# Recognizing an arginine-rich face of a DUF736 protein

The target, a DUF736 domain-containing protein from Alphaproteobacteria, poses a problem of mixed chemistry. Its strands display tryptophans beside arginines, and the surrounding loops add more charges and exposed backbone. A partner must cover aromatic surface while compensating nearby polar groups for the water they lose.

Target sequence: MIRLGTFTRTTNGFFGQITTFLMEDDLSILPIEDPATENTPDYRVLRGLEDDAIQVGCAWARQGERIGLWLAVMIDDPLFARPLRARLLPDRDEHDTFHLVWNRPRTPS

The binder is a helical minibinder of 67 residues, with this starting sequence: MREYYEKMTAEELFEELVAAAGTRSKADRKAQDELFNKYGVWEMLEEGPSEELRQILIDLAEIFLDR

All structures and effects on binding described here come from computation rather than experiment. Each mutant is compared with the parent sequence, meaning the best design up to that point.

## Helix 2 and the target's strands

The mutant carrying M8F and F14E underperforms severely in silico. In the parent sequence, the binder's loop residue M8 rests against target R106, and F14 of helix 2 lies against target R87. The mutant cannot be placed reliably on the target. Glutamate might seem a natural partner for arginine, but it lacks the flat face of phenylalanine. That may matter here, although M8F could also be responsible.

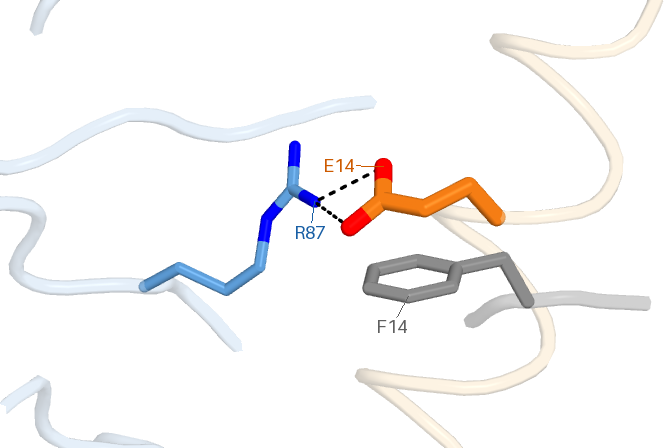
Binder replacement F14E near target R87, with the old side chain gray, the new one orange and target residues blue. These views use one predicted model apiece and draw its polar contacts as dashes; the text follows the consensus of the predictions, so the two can differ.

Combining E16N, V18E and K26N also brings a large predicted loss. Binder E16 has no consistent partner, but V18 packs against target W70, and K26 of helix 3 forms a salt bridge with target D42. No dependable pose emerges for the mutant. A carboxylate beside the indole ring and the removal of an ion pair are both plausible causes.

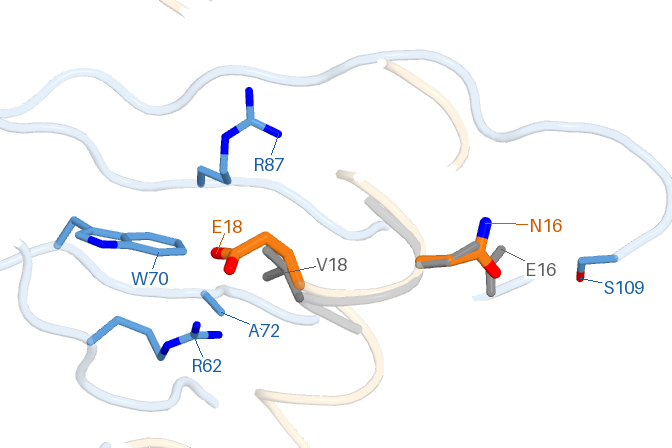
V18E and E16N, overlaid on the parent's pose, with target R62, W70, A72 and R87.

With G22N alone, the modelled interface improves greatly. Binder G22 offers only a backbone hydrogen bond to target W60. Asparagine keeps that bond, packs against the tryptophan and adds a hydrogen bond to target R62, so its small amide appears to suit both neighbors. Elsewhere, binder E11 pairs with target R87 and binder F14 reaches target W70, while binder M8, E15 and A19 lose their respective contacts with target R106, N103 and R85. G22N enters the parent sequence.

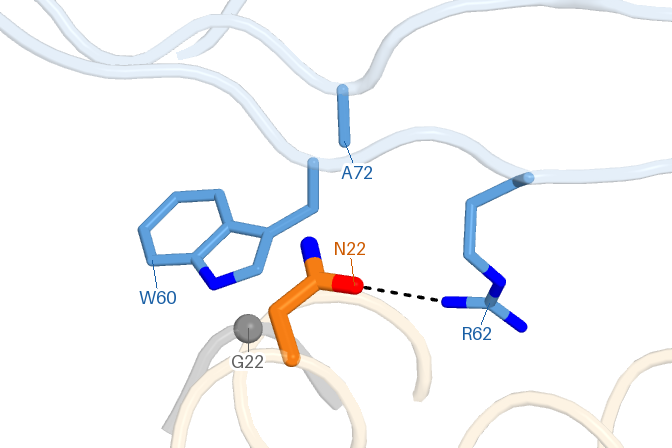
G22N beside target W60, R62 and A72.

The helix 2 replacements E15Y, N22F and R24H are together expected to hurt badly. Binder E15 gives up the charge that pairs with target R87, and N22 the amide that bonds to target R62, whereas R24 only grazes target E38 and N39 to begin with. The mutant has no trustworthy pose. Lost polar contacts or crowding by the new rings could account for this.

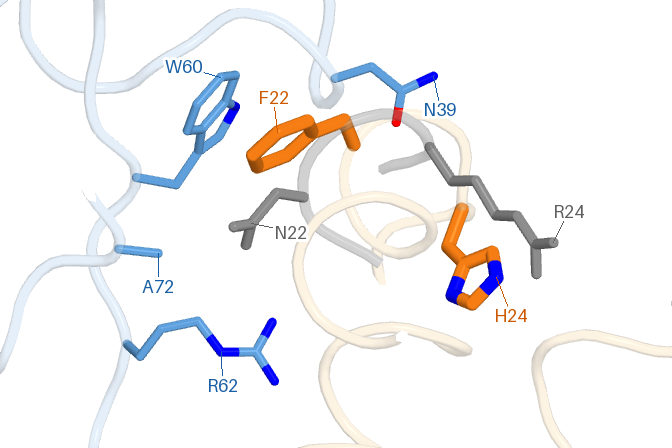
N22F and R24H with target N39, W60, R62 and A72.

T23A, also in helix 2, outperforms the parent sequence in silico and is kept. Threonine and alanine alike merely brush target N39, so the contacts do not explain the gain.

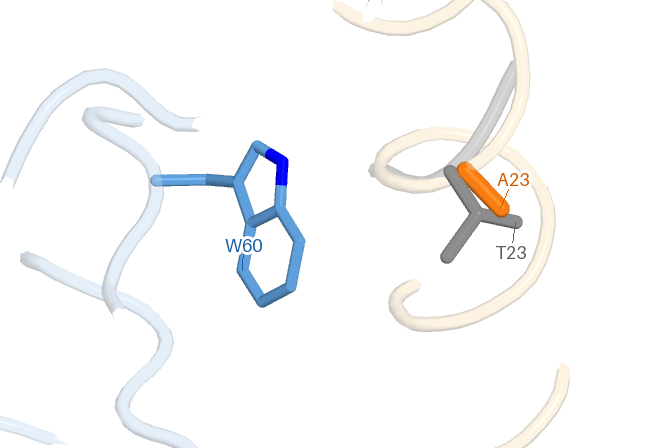
T23A near target W60.

## Around the tryptophans

The pair N22S and W42H is predicted to be helpful, and both are carried forward. Binder S22 retains the backbone bond and packing with target W60, but not the bond to R62. In helix 4, binder W42 packs against target I67, W70 and L89; histidine gives up L89 and adds a hydrogen bond to W70. Binder M8 and E15 regain target R106 and N103, while binder E11 loses its salt bridge and E12 its bonds to the target backbone. Neither replacement can be credited separately.

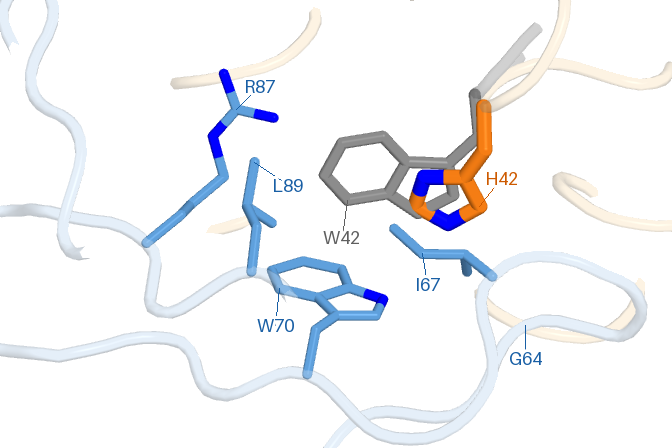
W42H among target G64, I67, W70, R87 and L89.

With A19L, S25D and K26A, the modelled interface deteriorates sharply. In the parent sequence, binder A19 sits against target R85, the binder's loop residue S25 skims target N39, and binder K26 pairs with target D42. The mutant's placement is uncertain. Leucine may be too large for the space, and alanine cannot supply the lysine's charge.

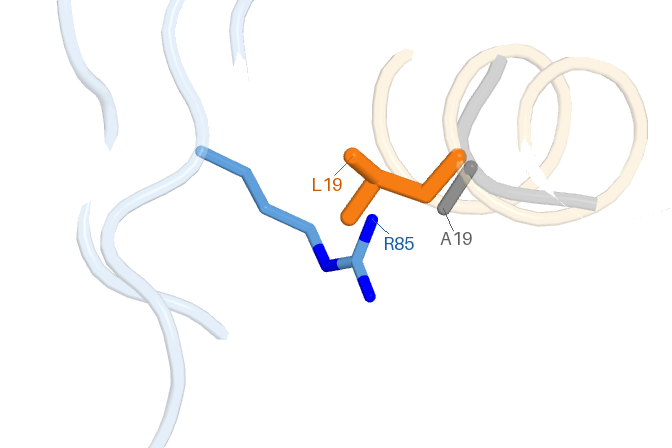
A19L beside target R85.

A mutant with E15D, A21G and S22T underperforms in silico. Binder D15 preserves the links to target R87 and N103, while G21 loses a faint contact with target R62. Binder T22 packs against target W60 and bonds to R62, but lacks the backbone bond to W60, and binder A19 leaves target R85. The missing backbone bond may contribute, as may a helix loosened by glycine.

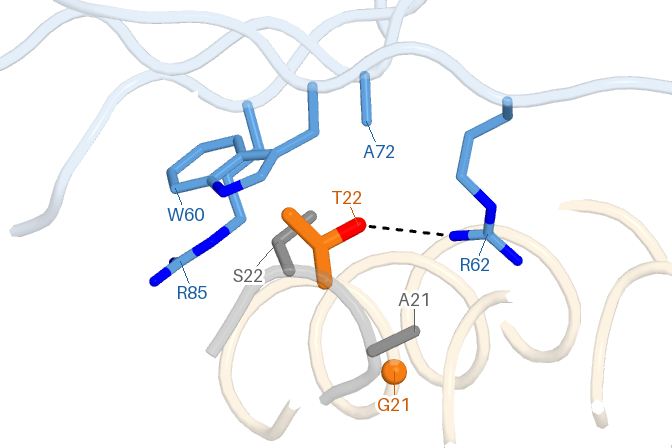
S22T and A21G with target W60, R62, A72 and R85.

H42Y is predicted to be harmless but no better, so histidine stays. Tyrosine keeps the packing against target I67 and W70 and the hydrogen bond to W70, and also reaches G64. Binder E11 pairs with target R87 and replaces binder E15 as the partner of target N103. Either polar aromatic ring seems adequate here.

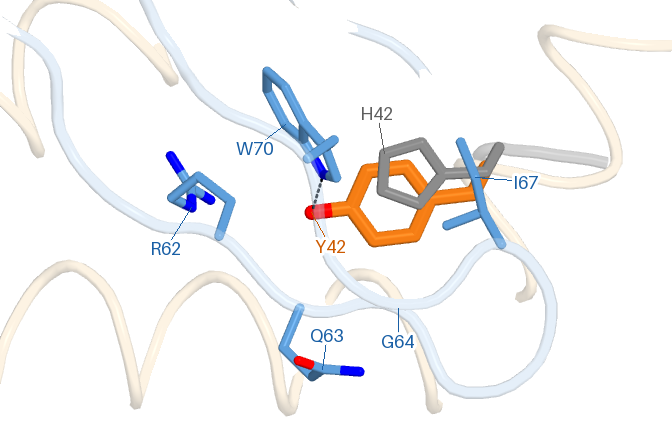
H42Y with target R62, Q63, G64, I67 and W70.

## The target's loops and adjoining strands

A large predicted loss follows from E11W, Q32M and E46D. Binder E11 has only glancing contact with target N103, but binder Q32 hydrogen-bonds to target R62 and binder E46 pairs with target R92. The mutant finds no convincing pose. Methionine lacks the amide, aspartate has a shorter reach and tryptophan adds bulk, and any of these could be the cause.

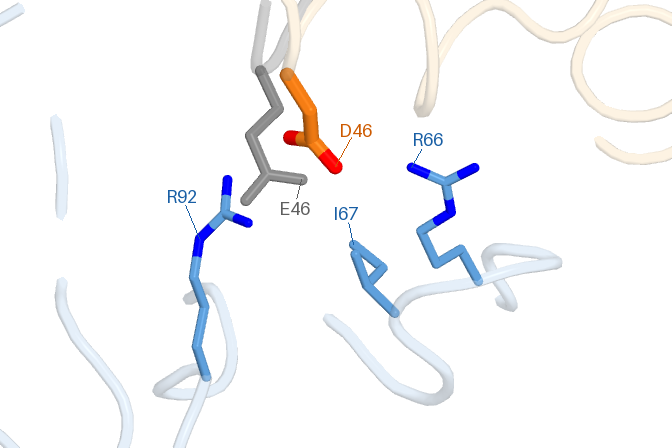
E46D near target R66, I67 and R92.

On its own, N37R is predicted to be very harmful. Binder N37, in helix 3, fits against target G64 and E65 and hydrogen-bonds to the E65 backbone. Arginine retains only packing against E65 and forms no salt bridge, despite the opposite charge. This loop apparently favors a short side chain that can meet its backbone.

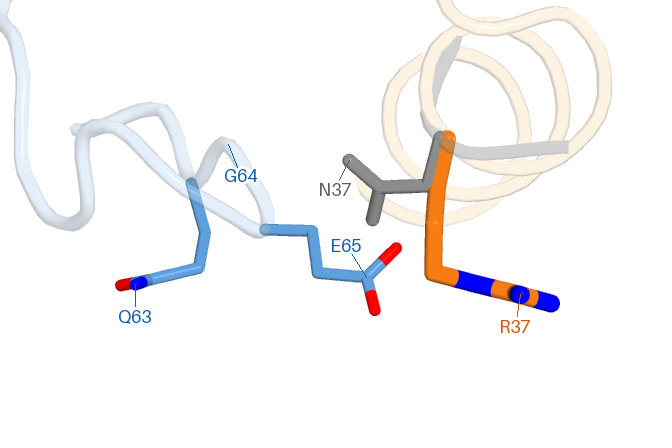
N37R beside target Q63, G64 and E65.

S22G is expected to hurt greatly. The binder's backbone bond to target W60 survives, but packing against that residue disappears. Together with G22N, this suggests that the backbone bond alone is insufficient, and that a small side chain supplies useful contact or steadies the helix.

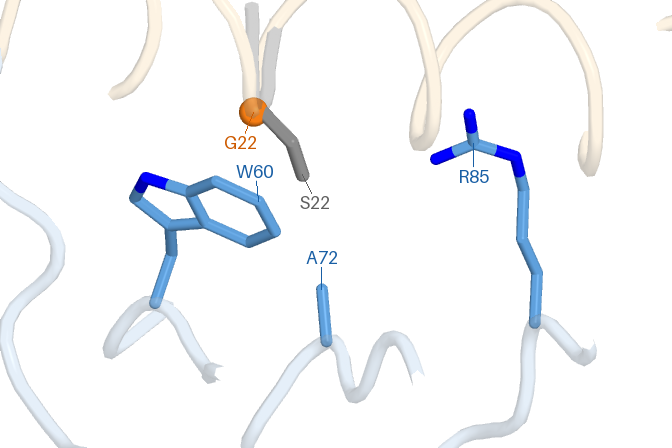
S22G with target W60, A72 and R85.

The double mutant E15Q and S22A underperforms by a wide margin in silico. It removes the binder charge that pairs with target R87 and the hydroxyl of the serine lying against target W60. With no reliable pose to inspect, either loss remains a possible explanation.

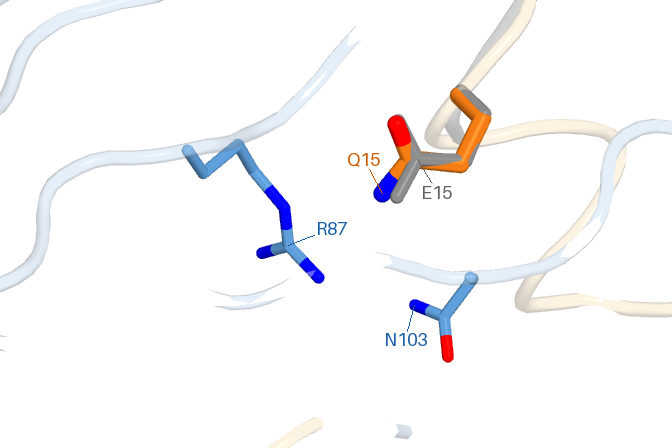
E15Q, overlaid on the parent's pose, with target R87 and N103.

The charge reversal E12R gives a predicted loss. Binder E12 packs against target R106 and forms a salt bridge with it, whereas arginine makes only a hydrogen bond to its backbone. Binder M8 also loses contact with target R106. Repulsion between like charges is a reasonable inference.

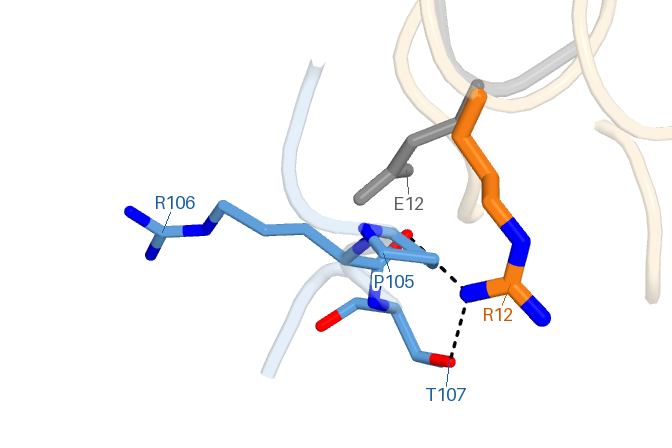
E12R beside target P105, R106 and T107.

With E11M, E12D and S22N, the modelled interface improves, and this mutant becomes the parent sequence. Binder M11 packs against target N103, which glutamate scarcely reaches. Binder D12 stays against target R106 but trades the salt bridge for hydrogen bonds to the backbone of R106 and T107. Binder N22 restores the bond to target R62. These gains seem jointly to outweigh the lost contacts of binder M8, E15 and A19 with target R106, N103 and R85.

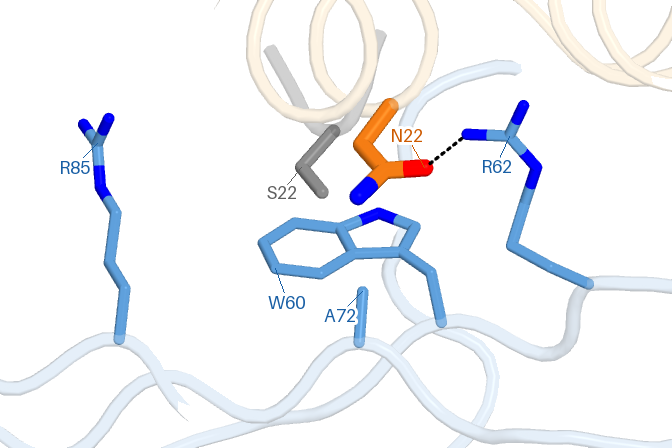
S22N with target W60, R62, A72 and R85.

Together, D33H, F36T and E46K are predicted to be strongly harmful. Binder D33 pairs with target R62 and bonds to the backbone of target Q63, binder F36 lightly touches target R62, and binder E46 pairs with target R92. No credible pose is found for the mutant. Removing acids that face arginines, and turning one into a lysine, probably spoils the charge match.

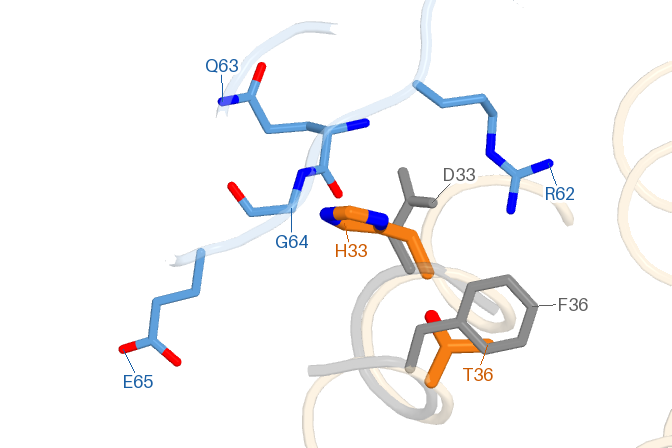
D33H and F36T, overlaid on the parent's pose, with target R62, Q63, G64 and E65.

## The whole interface

The best design carries E11M, E12D, G22N, T23A and W42H, and far outperforms the starting design in silico.

Final sequence: MREYYEKMTAMDLFEELVAAANARSKADRKAQDELFNKYGVHEMLEEGPSEELRQILIDLAEIFLDR

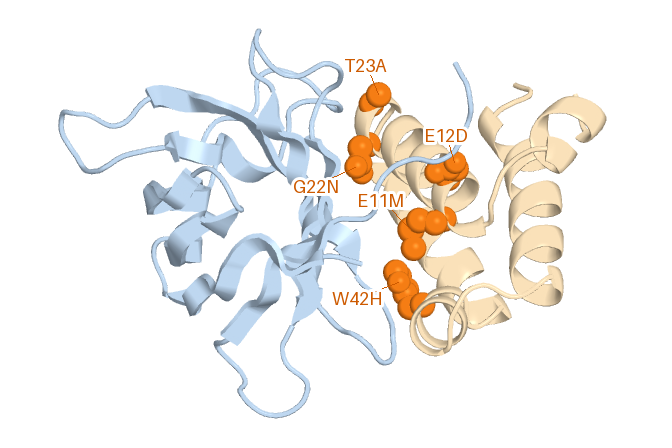
The final complex, with the target pale blue, the binder pale orange and side chains that differ from the start as orange spheres.

The predictions favor a binder that covers the tryptophans and meets their polar neighbors with compact hydrogen-bonding groups. Binder position 22 does best with asparagine or serine against target W60. Binder F14 and V18 cover target W70, joined by histidine or tyrosine at binder position 42. Binder N37 and D12 engage loop backbone, with methionine at position 11 alongside, and alanine is preferred to threonine at 23. Binder Q32, D33 and E46 complement target R62 and R92, although their support, like that for M11, D12, F14 and V18, comes from combined replacements.

The clearest things to avoid in the binder are glycine at 22 and arginine at 37 or 12. More tentatively, the predictions disfavor charge at 14 or 18, bulk at 19 or 22, and removal of the lysine at 26 or the acids at 15, 33 and 46.